How does an antibody grip a surface where hydrophobic side chains lie among charged ones? This site on a PIN domain nuclease from a Candidatus Pacearchaeota archaeon mixes leucines, isoleucines and a tyrosine with many acidic residues and a few basic ones, and covering a charge means displacing the water around it.

Target sequence: MGIGIGTQNRKLCLDTSALIELYTDNEDIVDIVEKRDEICVTPITIFEFGKRKLPLVIIEDINKDHITLTLGYPEIILGLKIFKELVKKGDLINDNDILIGAICIANNVPLLTLNKKHFKKLERFGLKLV

Starting antibody Fv: VH: EVQLVESGGGLVQPGGSLRLSCAASGFTSGNYYVHWVRQAPGKGLEWVARISIYSGKARYADSVKGRFTISADTSKNTAYLQMNSLRAEDTAVYYCSRDNIFRARRADVWGQGTLVTVSS VL: DIQMTQSPSSLSASVGDRVTITCRASQDIDYNLAWYQQKPGKAPKLLIYSASSLQSGVPSRFSGSRSGTDFTLTISSLQPEDFATYYCQQNYNYPPTFGQGTKVEIK

Predicted complex (target, then binder):
């Protein structure tokens, strides 16, 4: 992994499953996270996590406390390319996972998830799983 | 702006107990650790314990394990260090500090410290 | 436990000098090293995190670098306010451990 070598910033992106485990202080997840320089989330991760019974001020603090990776036009186009290829192969996964994966690929940031089965289908598009 | 203020230090006999407080202001939420770090007079820094504010899980230095208990009361934005069976070697200035688990571990906010003297 | 060996234990330098402080880890700690400045009677102040990243509000004359298990704090042009004791800390594994400190005195 080239991220975090030398003066590089060692980033790691979390999906909702990993973020939940981080907040419950799961030792395996915490050990991985504590060794990185910056923890990223996606707008989709924030939305999914925020659907839990949490005050909005906590969601605002999550956004302030780490990097929220952008879901812009380049990430959307990459997500559409991935979607179309997965449809062709009969390997379609849900839209949110495609978008999370596309965001991570476009930003060259590895993903930490407990749902590796779904995201493994995105490795051939450049997704790095932890 | 987040500020941390320690209190509860003082003079205590060996074998005695003290409870230190670390009160946070200007910050009320998020997932972070509160650490206690101590510095004996004229000596370097030594990590003592930390607590995850969200989960309540704690870790301790071996030198204090079984004698010290770290806890938190999120309704009061305060962490505590209960120190029992105090020894002369526990004499130190005790600082609390905060790190945010979403950023590289760094203690970017520190309190002013509170002095604990263990002496007969 | 990971031991952090800091050198020198003290040094004297003039305003404007380039000052270098080193810290060696007893095992690989990746880039998980911080540098703190402490003035007498004050709490430590974070200068550098992740070996080389400058904390917000810290003057650019401070920098950090890594070569394997050897870490360096550099002050490119020493100022009168830089008189202090400097500590490295690894935060790779529990317990986090500090170097013994380097006292920087202005000639």
């Amino acid at each position: 992994m080239g991220i975090g070598i030398g003066t590089q910033n060692r980033k790691l992106c979390l999906d909702t499953s990993a973020l939940i485990e981080l907040y419950t202080d799961n030792e395996d997840i915490v050990d991985i996270v504590e060794k990185r320089d910056e923890i990223c989330v996606t707008p989709i991760t924030i939305f999914e996590f925020g659907k839990r019974k949490l005050p909005l001020v906590i969601i605002e603090d999550i956004n302030k406390d780490h990097i929220t990776l952008t879901l812009g036009y380049p990430e959307i186009i990459l997500g559409l390319k991935i979607f179309k290829e997965l449809v062709k192969k009969g390997d379609l996964i849900n839209d949110n996972d495609i978008l999370i994966g596309a965001i991570c690929i476009a930003n060259n940031v590895p993903l930490l998830t407990l749902n590796k089965k779904h995201f493994k289908k995105l490795e051939r598009f450049g997704l790095k799983l932890v | 702006e987040v500020q941390l203020v320690e209190s509860g230090g003082g003079l205590v006999q060996p074998g005695g107990s003290l409870r230190l407080s670390c009160a946070a202001s200007g910050f009320t939420s998020g997932n972070y650790y509160v650490h206690w770090v101590r510095q004996a007079p004229g000596k370097g820094l030594e990590w003592v314990a930390r607590i995850s504010i969200y989960s309540g899980k704690a870790r301790y230095a071996d030198s204090v394990k079984g004698r010290f208990t770290i806890s938190a009361d999120t309704s009061k934005n305060t962490a505590y260090l209960q120190m029992n069976s105090l020894r002369a070697e526990d004499t130190a200035v005790y600082y609390c500090s905060r790190d945010n688990i979403f950023r590289a571990r760094r203690a970017d906010v520190w309190g002013q410290g509170t002095l604990v003297t263990v002496s007969s | 436990d990971i031991q952090m060996t800091q050198s020198p234990s003290s040094l004297s330098a003039s305003v404007g000098d380039r000052v270098t402080i080193t810290c060696r880890a007893s095992q690989d700690i990746d880039y998980n090293l911080a540098w703190y400045q402490q003035k007498p009677g004050k709490a430590p102040k974070l200068l550098i995190y992740s070996a080389s990243s400058l904390q917000s509000g810290v003057p650019s004359r401070f920098s950090g670098s890594r070569s394997g298990t050897d870490f360096t704090l550099t002050i490119s042009s020493l100022q009168p306010e830089d008189f202090a004791t400097y500590y490295c800390q690894q935060n790779y594994n529990y317990p986090p451990t500090f170097g013994q400190g380097t006292k920087v005195e202005i000639k």

Residues are numbered sequentially along each chain, without an antibody numbering scheme. All structures and binding changes here are computational predictions, not observations.

## Heavy-chain position 30

Heavy-chain p.Gly30Leu is strongly favored by the calculation and becomes the working design. Glycine only grazes target Asp61 and Asp65, whereas leucine rests against target Ile58. The pose shifts, bringing heavy-chain Tyr54 against Ile58 too. The added hydrophobic contact probably outweighs the hydrogen bonds lost elsewhere.

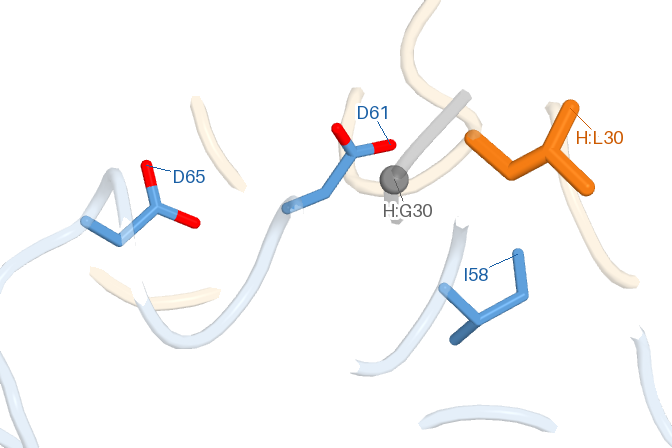
Heavy-chain p.Gly30Leu, with the old residue in gray, the new in orange, and target Ile58, Asp61 and Asp65 in blue. The close-ups each come from a single predicted structure, whose polar contacts are dashed; only those that persist from model to model count as bonds in the text.

## Heavy-chain 105 and 106, light-chain 32

With heavy-chain p.Arg105Ser + p.Arg106Leu and light-chain p.Asn32Ser, predicted affinity is much lower. The arginines lose their hydrogen bonds to the target backbone at Glu34, Arg36 and Asp37, and neither serine keeps the packing against target Lys35. Shorter side chains seem unable to hold this stretch, though their individual effects cannot be separated.

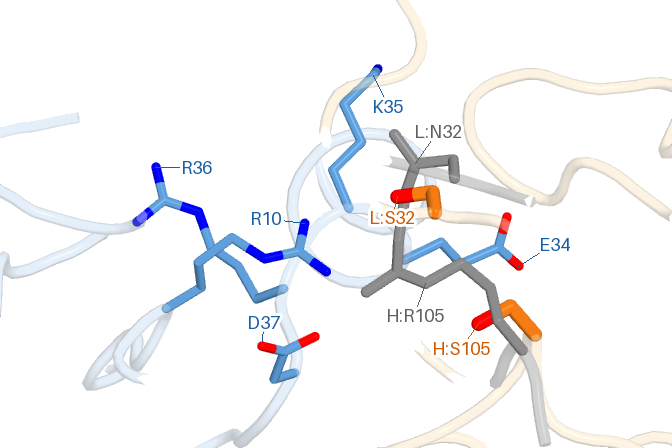
Heavy-chain p.Arg105Ser and light-chain p.Asn32Ser near target Arg10 and Glu34 through Asp37.

## Light-chain position 32

Light-chain p.Asn32Gln is predicted to be deleterious. The longer amide stays against target Lys35 and adds a hydrogen bond to its backbone, while heavy-chain Arg59 loses a salt bridge to target Asp25. The local contacts do not explain the decline.

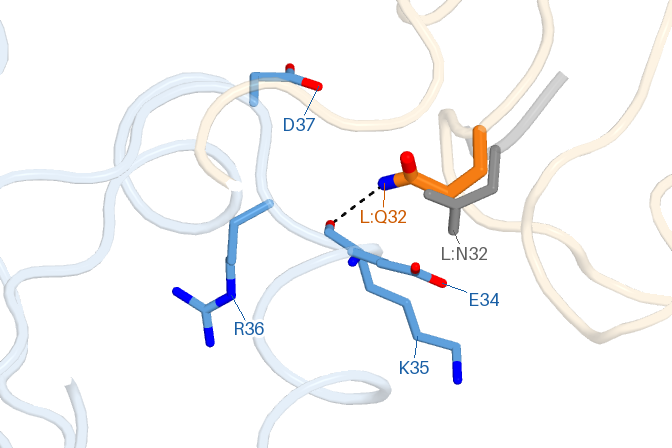
Light-chain p.Asn32Gln beside target Glu34 through Asp37.

## Heavy-chain 101 and 105

Heavy-chain p.Ile101Gly + p.Arg105Asn has a large negative predicted effect. Glycine gives up the isoleucine's hold on target Leu22 and Tyr23, and asparagine keeps none of the arginine's contacts with target Glu34 through Arg36. Either loss could matter, and glycine may also loosen the CDR-H3 loop.

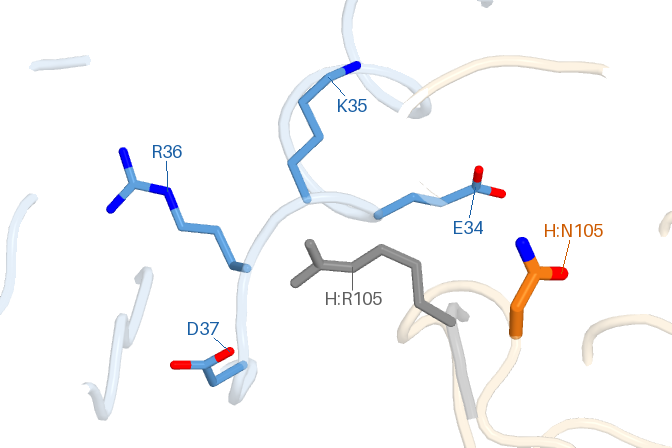
Heavy-chain p.Arg105Asn with target Glu34 through Asp37.

## Heavy-chain 54 and 57, light-chain 92

The variant carrying heavy-chain p.Tyr54Lys + p.Lys57Phe and light-chain p.Tyr92Leu is disfavored by the calculation. The antibody docks differently. Heavy-chain residue 54 leaves target Tyr23 and Ile58, residue 57 moves from target Thr24 and Asp25 to Glu60 and Lys64, and light-chain residue 92 trades target Lys35 for Pro55. Some of the replaced side chains probably help set the original orientation.

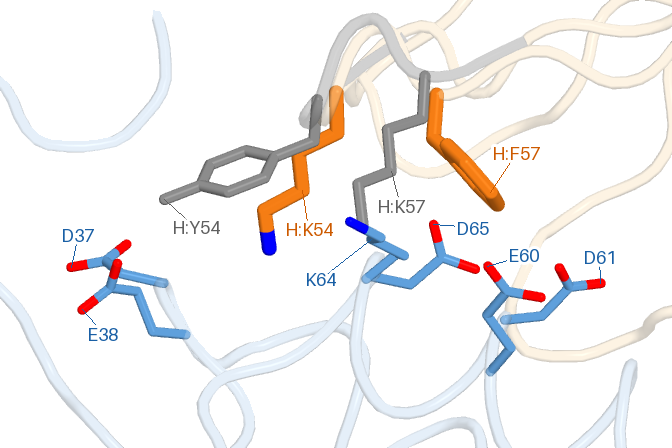
Heavy-chain p.Tyr54Lys + p.Lys57Phe, with the old binder overlaid on the new pose, near target Asp37, Glu38, Glu60 and Lys64.

## Heavy-chain 54 and 99, light-chain 52

After heavy-chain p.Tyr54Phe + p.Asp99Gln and light-chain p.Ser52Thr, predicted binding is improved, and all three are carried forward. Phenylalanine keeps the ring's contacts with target Tyr23 and Ile58 and adds Leu54. Glutamine hydrogen-bonds to target Glu34, where aspartate had no stable partner. Light-chain residue 52 stays out of contact. A less polar ring and the removal of a negative charge near an acidic surface are both plausible contributors.

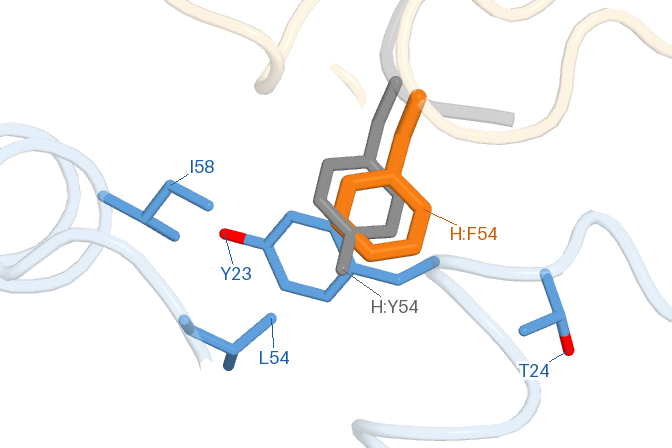
Heavy-chain p.Tyr54Phe among target Tyr23, Thr24, Leu54 and Ile58.

## Heavy-chain 101, light-chain 93 and 94

Combining heavy-chain p.Ile101Tyr with light-chain p.Asn93Tyr + p.Tyr94Glu lowers predicted affinity. Heavy-chain Tyr101 retains target Tyr23 but lets go of Leu22, and both light-chain positions lose their faint contacts. The tyrosine may fit less snugly than isoleucine, and the new glutamate may be repelled by target Glu34.

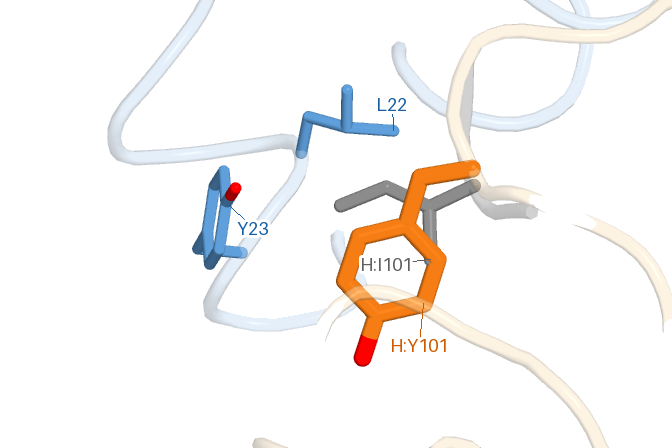
Heavy-chain p.Ile101Tyr beside target Leu22 and Tyr23.

## Heavy-chain 33 and 104

Heavy-chain p.Tyr33Lys + p.Ala104Pro is predicted to be beneficial, and both substitutions join the working design. The old residues only brush the target. Lysine now forms salt bridges with target Asp25 and Glu34, while proline nestles against target Val33 and Glu34. Charge pairing and a stiffer, better-packed loop could each help, but this variant isolates neither.

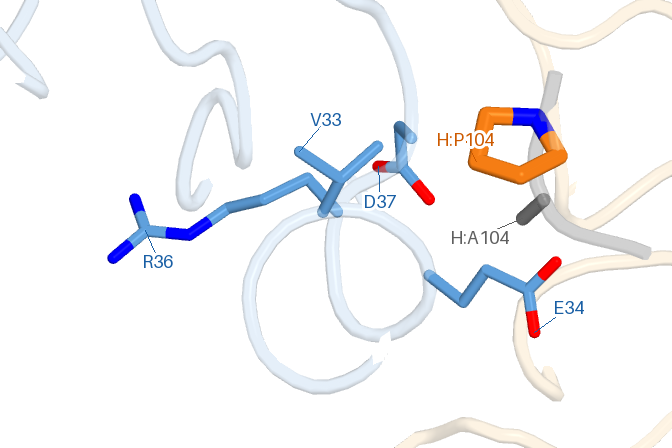
Heavy-chain p.Ala104Pro with target Val33, Glu34, Arg36 and Asp37.

## Heavy-chain 29, 33 and 103

For heavy-chain p.Ser29Ile + p.Lys33Tyr + p.Arg103Asn, predicted binding is reduced. Isoleucine loses the serine's contact with target Asp61. Restoring tyrosine removes the salt bridges to target Asp25 and Glu34, and asparagine drops the arginine's links to target Glu38 and the Asp65 backbone. This is consistent with a preference for positive charge opposite these acids.

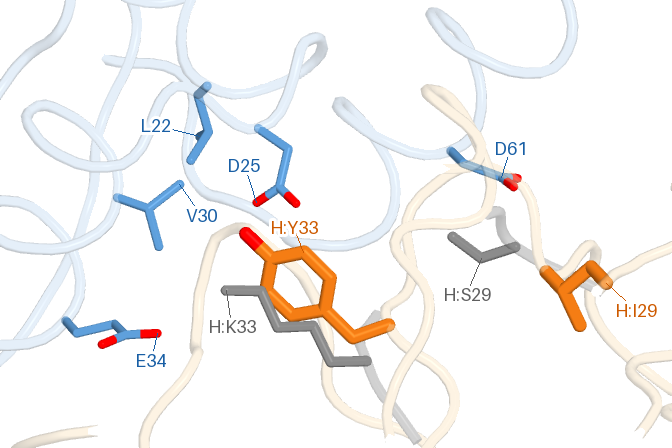
Heavy-chain p.Ser29Ile + p.Lys33Tyr near target Leu22, Asp25, Val30, Glu34 and Asp61.

## Heavy-chain 54 and 105

Heavy-chain p.Phe54Trp + p.Arg105Lys is predicted to be roughly neutral, so the working design stands. Tryptophan still meets target Tyr23, though no longer Ile58. Lysine lacks the arginine's salt bridge to target Asp37 but still lies along Lys35, and its hydrogen bond goes to the Glu34 backbone. Preserving aromatic character and a long, positive side chain may be enough.

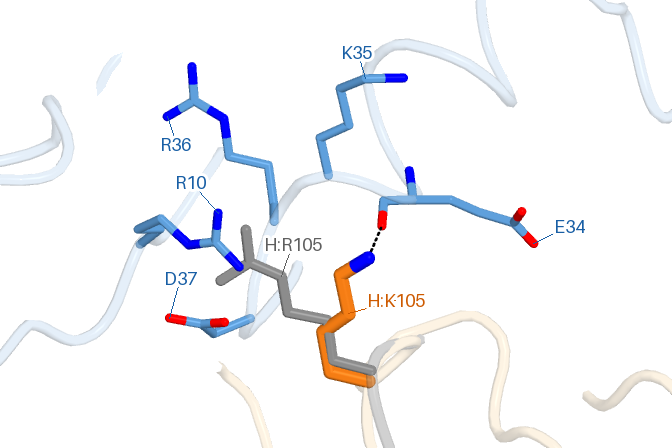
Heavy-chain p.Arg105Lys with target Arg10 and Glu34 through Asp37.

## Light-chain position 50

For light-chain p.Ser50Asn, the predicted effect is negative. Like serine, asparagine hydrogen-bonds to target Asp37, and it adds closer packing there and a bond to the backbone of target Gln8. These contacts leave the result unexplained, a reminder that extra interactions need not raise predicted affinity.

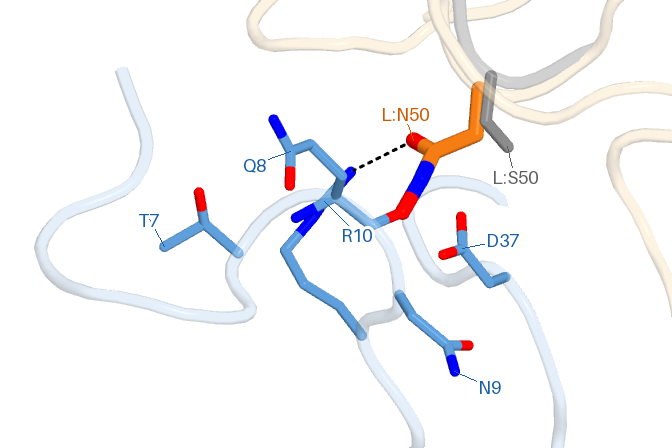
Light-chain p.Ser50Asn near target Thr7 through Arg10 and Asp37.

## Light-chain position 52

Light-chain p.Thr52Tyr leaves predicted binding essentially unchanged and is not kept. Threonine has no lasting contact, while tyrosine reaches target Gly2 and Ile3. Meanwhile, light-chain Asp30 loses its salt bridge to target Arg10. Gains and losses may cancel, or touching a possibly flexible terminus may be worth little.

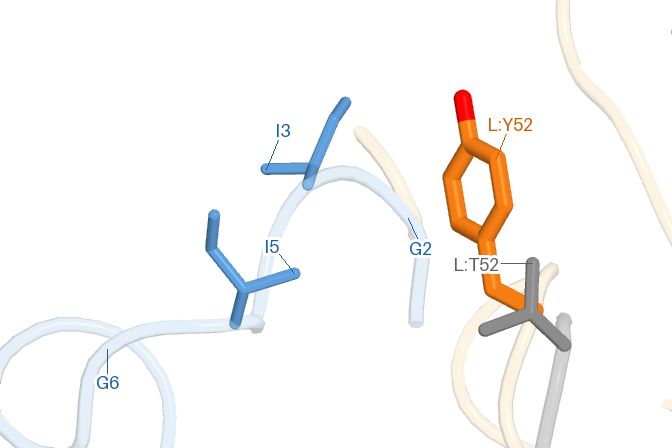
Light-chain p.Thr52Tyr with target Gly2, Ile3, Ile5 and Gly6.

## Heavy-chain position 52

With heavy-chain p.Ser52Asn, predicted affinity is about the same, and serine stays. Asparagine remains against target Asp25 but lacks the serine's hydrogen bond. That bond may be dispensable because heavy-chain Lys33 and Arg50 already pair with the same carboxylate.

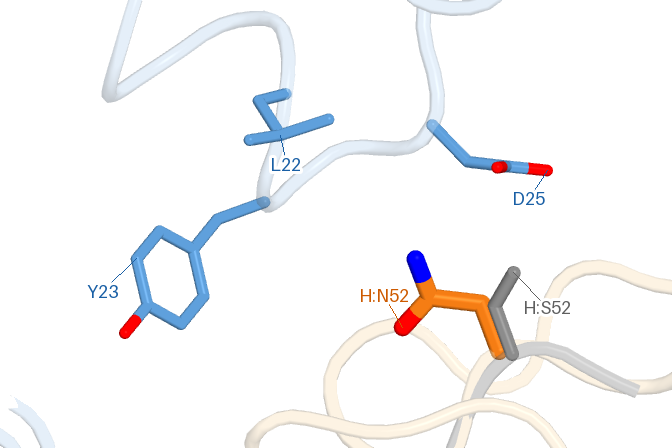
Heavy-chain p.Ser52Asn beside target Leu22, Tyr23 and Asp25.

## Heavy-chain 102, 103 and 105

Heavy-chain p.Phe102Tyr + p.Arg103His + p.Arg105Tyr is strongly disfavored by the calculation. The phenylalanine sits among target Leu19, Leu22, Tyr23, Ile39, Ile62, Asp65 and Ile67, with a main-chain hydrogen bond to Ile39. Its replacement hydrogen-bonds to Tyr23 but loses Ile62, Ile67 and that main-chain link. The arginines' salt bridges to target Glu38 and Asp37 also disappear. A hydroxyl in a largely hydrophobic pocket and the missing charges could both be costly.

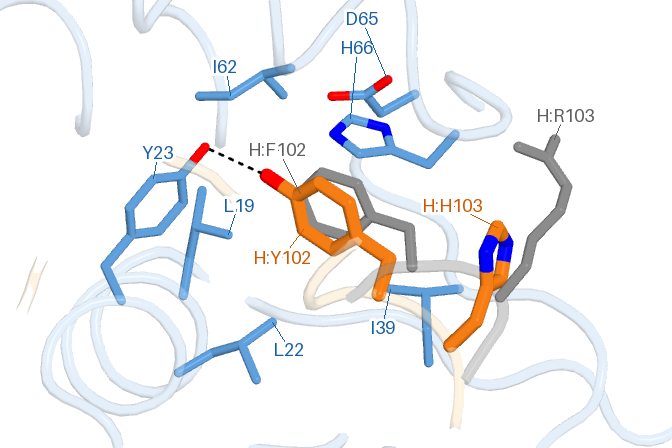
Heavy-chain p.Phe102Tyr + p.Arg103His among target Leu19, Leu22, Tyr23, Ile39 and Ile62.

## Heavy-chain 102, light-chain 30 and 31

Heavy-chain p.Phe102Ile together with light-chain p.Asp30Thr + p.Tyr31Phe reduces predicted binding. In a shifted pose, isoleucine reaches only target Leu22, Ile39 and Ile67, so it probably underfills the pocket. Light-chain Phe31 now leans on target Arg10, but threonine cannot replace the aspartate's salt bridge to that arginine, which may add to the cost.

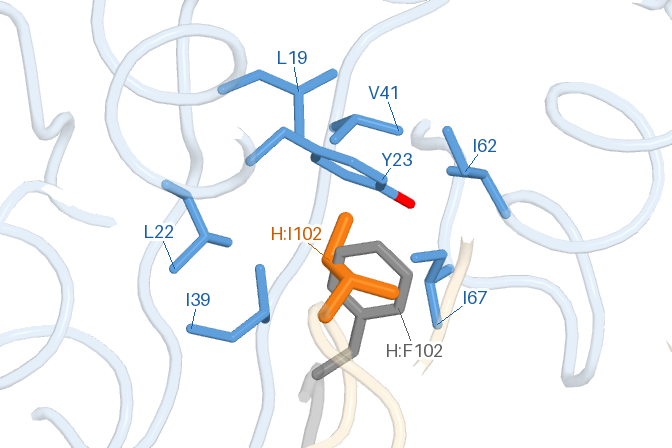
Heavy-chain p.Phe102Ile among target Leu19, Leu22, Tyr23, Ile39, Ile62 and Ile67.

## What the predictions favor

The best design overall carries heavy-chain p.Gly30Leu + p.Tyr33Lys + p.Tyr54Phe + p.Asp99Gln + p.Ala104Pro and light-chain p.Ser52Thr. Its predicted affinity is much higher than the starting antibody's, and its interface is modelled with confidence.

Final sequence: VH: EVQLVESGGGLVQPGGSLRLSCAASGFTSLNYKVHWVRQAPGKGLEWVARISIFSGKARYADSVKGRFTISADTSKNTAYLQMNSLRAEDTAVYYCSRQNIFRPRRADVWGQGTLVTVSS VL: DIQMTQSPSSLSASVGDRVTITCRASQDIDYNLAWYQQKPGKAPKLLIYSATSLQSGVPSRFSGSRSGTDFTLTISSLQPEDFATYYCQQNYNYPPTFGQGTKVEIK

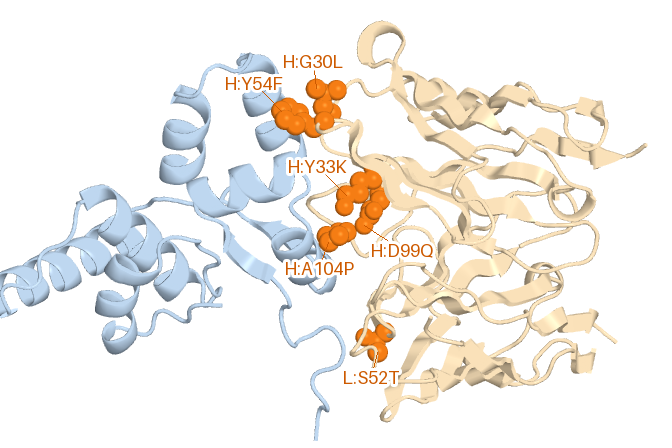
The final complex, with the target in pale blue, the antibody in pale orange and the substituted side chains as orange spheres.

The predictions favor a hydrophobic center supplied by the heavy chain: Phe102 in the pocket around target Ile39, Ile101 over target Leu22 and Tyr23, an aromatic ring at position 54 against target Tyr23, and Leu30 against target Ile58. Only the leucine's benefit is isolated, and the other preferences are inferred from combined substitutions.

Around that center, they favor positive charges and hydrogen-bond donors facing the target's acids. On the heavy chain, that means Lys33 between target Asp25 and Glu34, Gln99 at target Glu34, Arg103 at target Glu38, and arginine or lysine at position 105 along target Glu34 through Asp37. Heavy-chain Pro104 adds packing against target Val33.

The changes to avoid, according to these calculations, are shrinking the CDR-H3 hydrophobic anchors or swapping them for tyrosine, stripping that loop's positive charges, and enlarging light-chain Asn32 to glutamine or Ser50 to asparagine, even though each enlargement gains a hydrogen bond.